The target is an EthD family reductase from the Haloarculaceae, possibly a single domain of it, and the binder is a nanobody, numbered sequentially along its chain.

Target sequence: MYKLVVFLEKQADMTHDEFLEHWHGPHVEMAKEMPNLQKYVTSVPVDPEESMYDGIAELYFESLADAEEAGESDLQEEAIEDSKTFLSQVPADRMFVEPIVQLDETE

Starting nanobody: QVQLVESGGGLVQAGGSLRLSCAASGSISIPSRKGWYRQAPGKQRELVAAILSEGEITYADSVKGRFTLSRDNAKNTVYLQMNSLKPEDTAVYYCNVGIWGEYWGQGTQVTVSS

The two are predicted to dock like this:
């Protein structure tokens, strides 16, 4: 299991609500169509005005080959183009990681 | 750790040429996505050119026909040949590699005087 982590900063002229409306609306609806995407989680800051970033996106892939196909897809290109309309930095800061569960008592 | 070493920037007159190079070290796969972004003062970063793992090359419309991206897999290096340079090409040029473009160079300044 591999995970892309994206750290989002909104454009300065957008309100937090305008940012969320676009991000969780048309952007997420498009991004759900990414090839080989297994799990997709967005996180919003508990305290948006004091946060380093305005949001975090986490995208999960089963294999490196699956992630490579997704990263080179037309859908990824569309997502980058859409990001220019609401993010202050494009491409946003990101890491590609292998998640290692250290504890899970969530259910 | 991935390290990216950029070189070839500088000052050049309009109509001139520069060749940027980016040598990658560490764990980056040679057949991974590699390319260049640029950022002019007060502008967002923009893609200049990228070569995909399968060898397909994409160029920004503003540089098509003037810039040529190439790679040397043996040296794990990507090159950007920039010809017919214009003042509008003035920017910091960043090497960018990885499946998701997750690795960035420190940037090299290109200045094109009129």

The site combines a helical stretch of the target, including acidic Glu68 and Glu72, with strands bearing Leu4, Phe61, Arg94 and Phe96. The nanobody's CDR2 meets the glutamates, while CDR3 reaches both helix and strands. All structures and binding effects here are predicted by computation rather than measured. Each step mutates the parent, the best design so far.

When introduced into this binder, serine 53 to alanine and isoleucine 99 to phenylalanine are predicted to impair binding severely. No reliable pose emerges. Alanine cannot make the serine's side-chain hydrogen bonds to target Glu68 and Glu72, and phenylalanine may crowd the isoleucine's place against target Glu68 and Phe96.

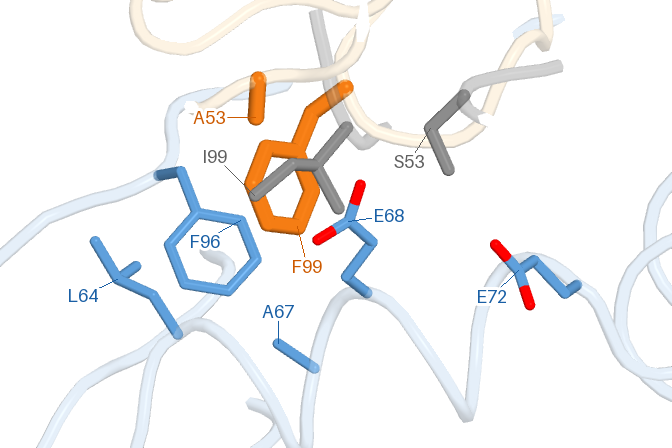
Serine 53 to alanine and isoleucine 99 to phenylalanine near target Glu68, Glu72 and Phe96, with old side chains gray, new ones orange and target residues blue. In every panel, a dashed line is a polar contact in that particular model; only those that persist from model to model count as bonds in the text.

Introducing leucine 52 to serine and glutamate 102 to isoleucine decreases predicted affinity. Ser52 only grazes target Glu72, which leucine packed against, and binder Ser53 loses its hydrogen bond to target Glu68. These CDR2 losses may outweigh Ile102 reaching target Phe96 as well as Arg94.

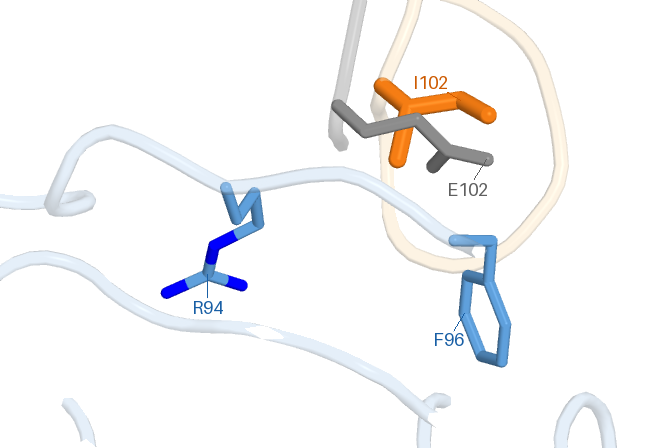
Glutamate 102 to isoleucine beside target Arg94 and Phe96.

After isoleucine 99 to tyrosine and tryptophan 100 to methionine, the binder shows a computed loss in affinity. Tyr99 adds contact with target Leu64. Met100 stays in the tryptophan's largely hydrophobic pocket but no longer reaches target Met34 or Gln76, suggesting that a flexible chain fills it less well.

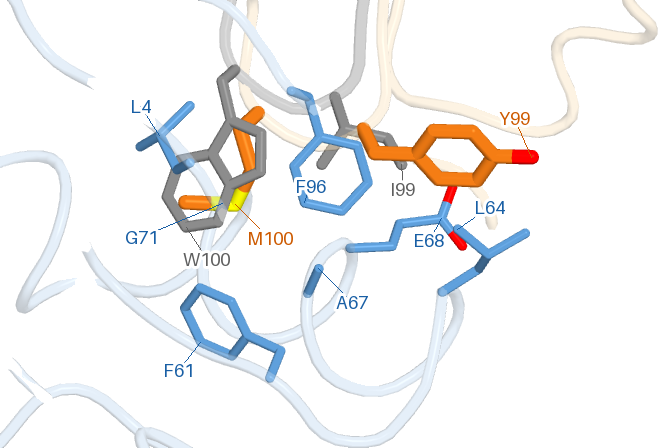
Isoleucine 99 to tyrosine and tryptophan 100 to methionine among target Leu4, Phe61, Leu64 and Phe96.

Should the binder carry serine 53 to histidine and isoleucine 99 to asparagine, its predicted affinity falls steeply. The docking is uncertain, but histidine may fit the serine's hydrogen-bonding position poorly, and asparagine puts a polar amide where hydrocarbon met target Phe96.

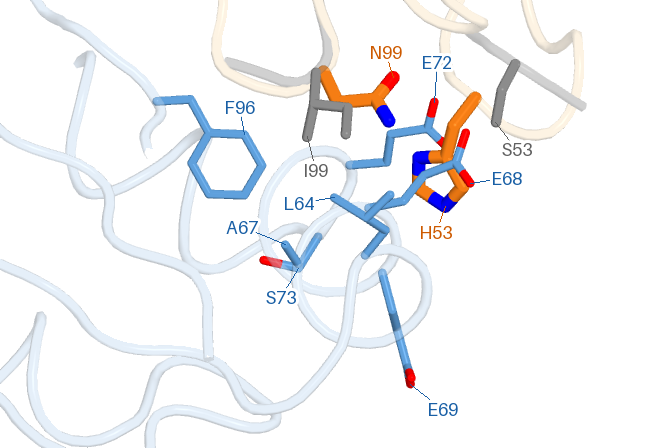
Serine 53 to histidine and isoleucine 99 to asparagine, overlaid on the parent's pose near target Glu68, Glu72 and Phe96.

Leucine 52 to asparagine with serine 53 to valine greatly impairs modelled binding. No dependable complex forms. The pair removes both the leucine that packed on target Glu72 and the hydroxyl that bonded to it, perhaps leaving CDR2 too little grip.

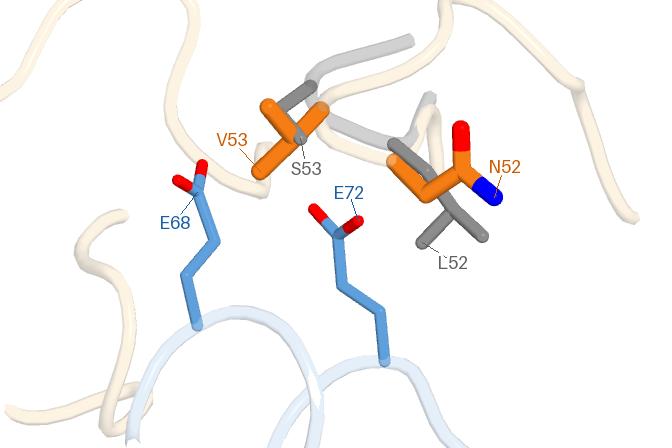
Leucine 52 to asparagine and serine 53 to valine, overlaid on the parent's pose near target Glu68 and Glu72.

Introducing tryptophan 100 to leucine and glutamate 102 to valine sharply decreases expected affinity. The binder cannot be placed with confidence. Leucine is plausibly too small for the pocket lined by target Leu4, Met34 and Phe61, and the effect of valine near target Arg94 cannot be separated from this.

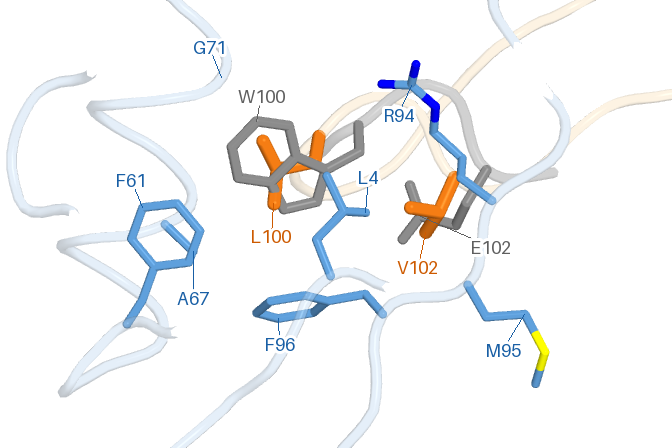
Tryptophan 100 to leucine and glutamate 102 to valine near target Leu4, Phe61 and Arg94.

After proline 31 to threonine and isoleucine 99 to proline, the binder shows a large predicted loss in affinity. Its position is again unresolved. Pro31, in CDR1, only skimmed target Glu68, but removing one proline and adding another could reshape both loops.

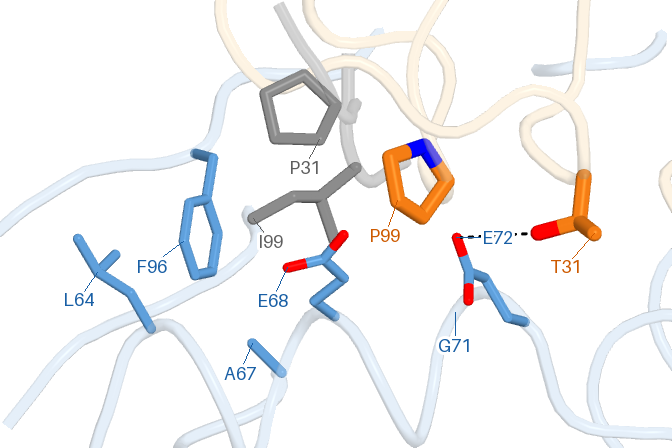
Proline 31 to threonine and isoleucine 99 to proline near target Leu64, Glu68 and Phe96.

Should the binder carry serine 53 to arginine and tryptophan 100 to phenylalanine, its computed affinity holds roughly steady. Arg53 replaces the serine's side-chain hydrogen bonds with salt bridges to target Glu68 and Glu72. Phe100 keeps an aromatic ring in the pocket but misses target Met34 and Gln76. Gains and losses may cancel, and the starting design remains the parent.

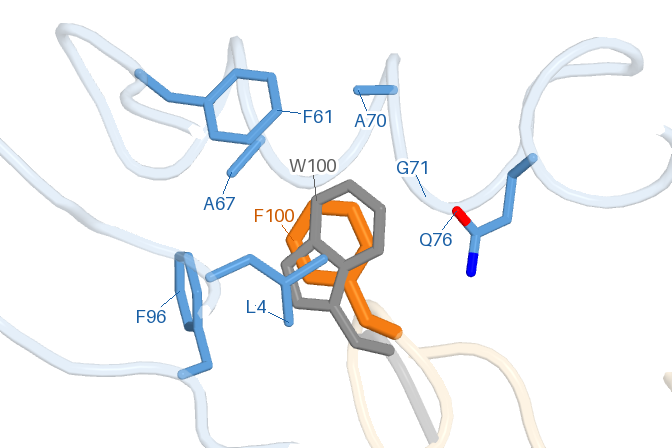
Tryptophan 100 to phenylalanine among target Leu4, Phe61, Ala67 and Phe96.

In this binder, leucine 52 to lysine and glutamate 102 to valine are predicted to improve binding. Lys52 still packs on target Glu72 and adds a hydrogen bond to its backbone and a salt bridge to target Glu77, suiting this acidic surface. Val102 extends the packing on target Arg94 to Met95. Either could be responsible, and both are carried forward.

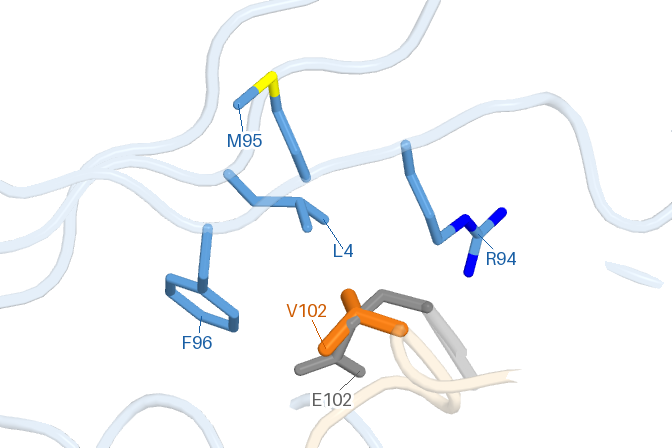
Glutamate 102 to valine beside target Arg94, Met95 and Phe96.

Introducing serine 32 to asparagine and isoleucine 99 to leucine lowers modelled affinity. Asn32 loses the serine's faint contact with target Glu68. In the new parent Ile99 lies against target Leu64, Ala67 and Glu68, whereas leucine trades Leu64 for Phe96, so the branching of the side chain may matter.

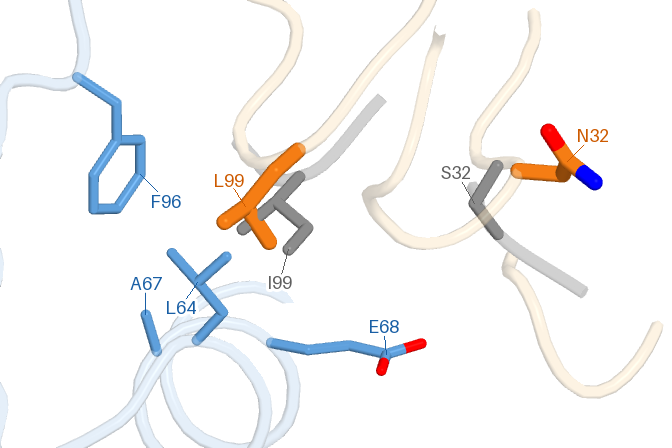
Serine 32 to asparagine and isoleucine 99 to leucine near target Leu64, Glu68 and Phe96.

After proline 31 to aspartate and valine 102 to phenylalanine, the binder shows a marked loss in predicted affinity. Asp31 makes no lasting contact and may be repelled by target Glu68, which proline brushed. The bulkier Phe102 gains target Phe96 but gives up Arg94.

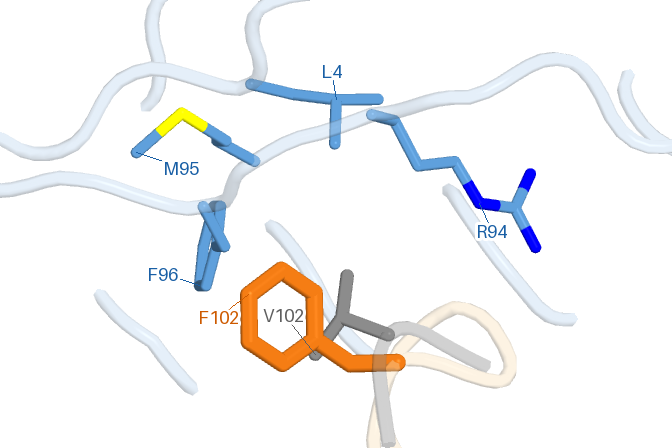
Valine 102 to phenylalanine beside target Arg94, Met95 and Phe96.

Should the binder carry proline 31 to tryptophan and serine 53 to tyrosine, its expected affinity drops steeply. Trp31 reaches target Leu64 and Tyr53 rests on target Glu68, but the side-chain hydrogen bonds from binder positions 52 and 53 to target Glu72 disappear. The large rings may displace CDR2.

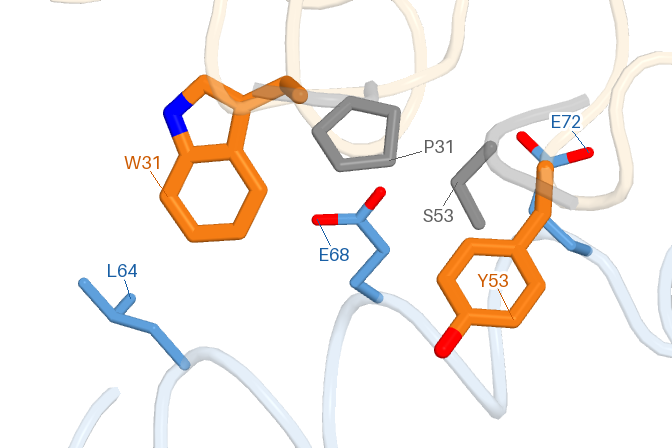
Proline 31 to tryptophan and serine 53 to tyrosine near target Leu64, Glu68 and Glu72.

When introduced together, serine 53 to valine and tryptophan 100 to phenylalanine improve computed binding. Val53 gives up the hydroxyl but packs on target Glu68 and Glu72, keeping the backbone hydrogen bond to Glu72. Phe100 now reaches target Met34 and Gln76, and the tryptophan's hydrogen bond to target Ala67 gives way to a backbone bond with target Arg94. Binder Ile30 and Arg33 gain packing on the helix, although Lys52 loses its salt bridge. Neither substitution helped overall in its earlier pairing, so context appears to matter. Both enter the parent.

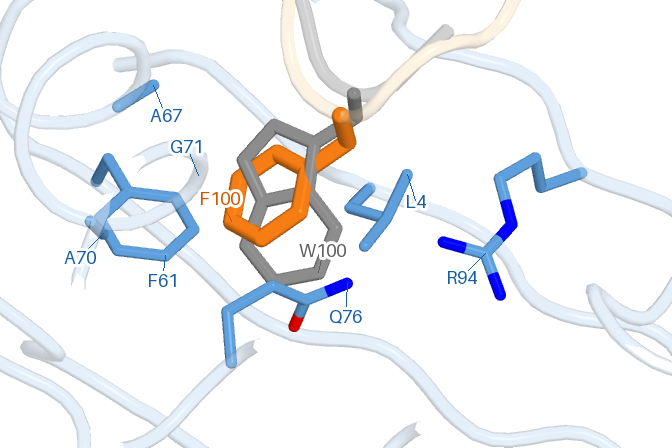
Tryptophan 100 to phenylalanine among target Leu4, Phe61, Gln76 and Arg94.

Introducing arginine 33 to lysine and threonine 58 to serine leaves predicted affinity essentially unchanged. Lys33 preserves the positive charge and the contacts with target Glu68 and Glu72, adding a hydrogen bond to the target Gly71 backbone. Ser58 loses a marginal contact with target Glu77, and binder Gln44 loses its bond to target Leu87. The parent is retained.

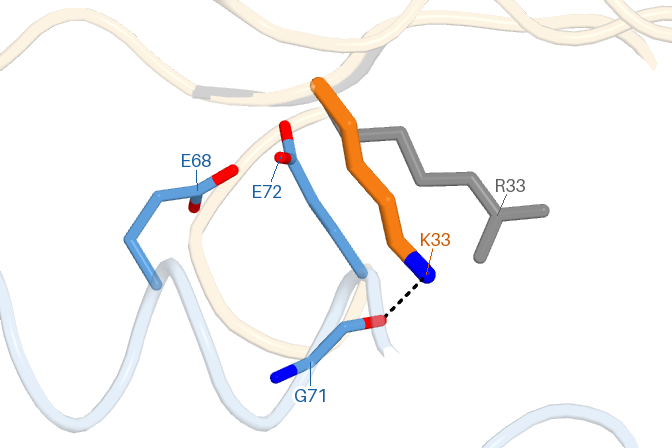
Arginine 33 to lysine near target Glu68, Gly71 and Glu72.

After arginine 33 to histidine and isoleucine 99 to leucine, the binder shows a large modelled loss in affinity. Histidine, shorter and mostly uncharged, loses the backbone hydrogen bond to target Glu68 and hardly reaches Glu72. Leu99 again misses target Leu64. These losses apparently outweigh the restored salt bridge from binder Lys52 to target Glu77.

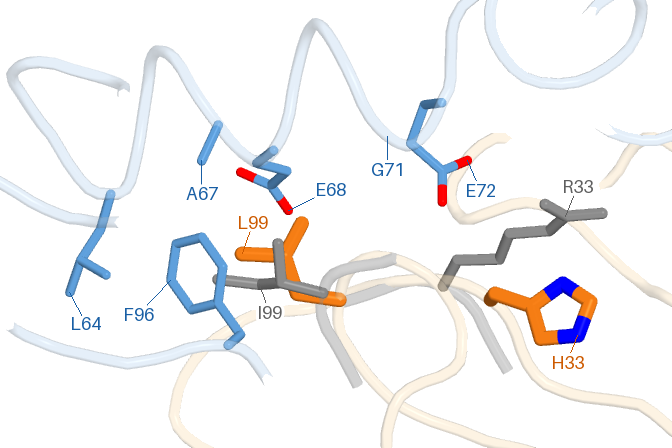
Arginine 33 to histidine and isoleucine 99 to leucine near target Leu64, Glu68 and Glu72.

Should the binder carry threonine 58 to alanine and phenylalanine 100 to leucine, its predicted affinity falls sharply. No credible pose is found. Thr58 had only a tenuous contact with target Glu77, so losing the ring from the pocket is the likelier cause.

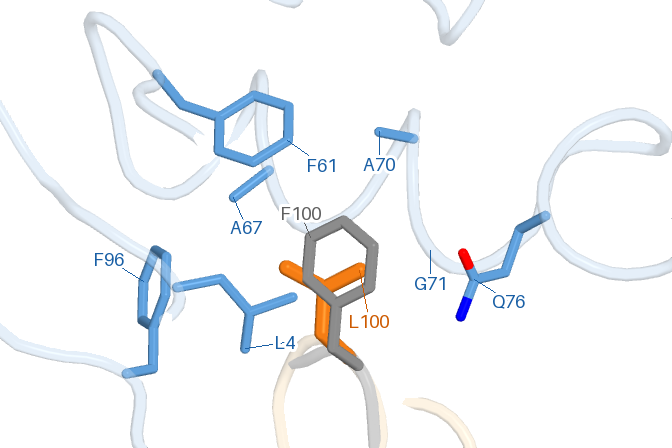
Phenylalanine 100 to leucine among target Leu4, Phe61 and Phe96.

In this binder, serine 29 to aspartate and isoleucine 99 to valine are expected to impair binding severely. Asp29 loses the serine's light contact with target Leu64 and adds negative charge near an acidic helix. The shorter Val99 also misses Leu64, and binder Ile30 separates from target Glu68.

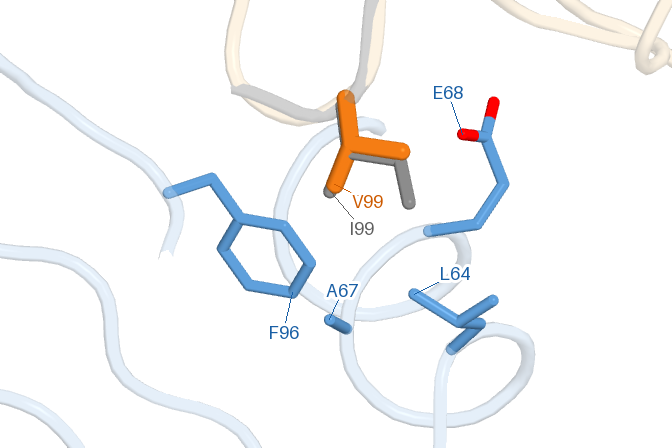
Isoleucine 99 to valine near target Leu64, Ala67, Glu68 and Phe96.

The best design overall carries Lys52, Val53, Phe100 and Val102. It is predicted to bind far better than the starting nanobody, with moderate confidence in the interface.

Final nanobody: QVQLVESGGGLVQAGGSLRLSCAASGSISIPSRKGWYRQAPGKQRELVAAIKVEGEITYADSVKGRFTLSRDNAKNTVYLQMNSLKPEDTAVYYCNVGIFGVYWGQGTQVTVSS

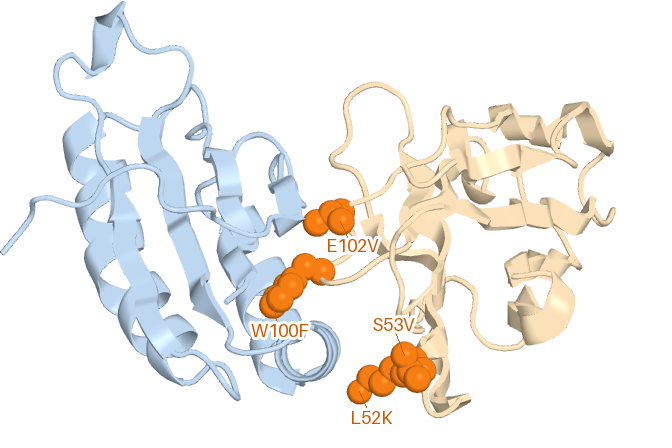
The final complex, with the target pale blue, the binder pale orange and the mutated side chains as orange spheres.

Because mutations were always paired, individual preferences are inferred. The predictions favor an aromatic ring at binder position 100, filling the pocket of target Leu4, Met34 and Phe61, and isoleucine at 99, spanning target Leu64 to Phe96. Against the acidic helix they favor lysine at 52 and arginine or lysine at 33, with valine at 53 in the company of Lys52 and Phe100. Compact valine suits position 102, beside target Arg94 and Met95. Binder Ile30 packs on the helix, and framework Tyr37, Gln44 and Trp104 hold the target loop at Leu87 and Pro91, though none of these was varied. The predictions argue against leucine or methionine at 100, any tested replacement of Ile99 or Pro31, short polar residues at 52, rings at 33, 53 or 102, and added negative charge in CDR1.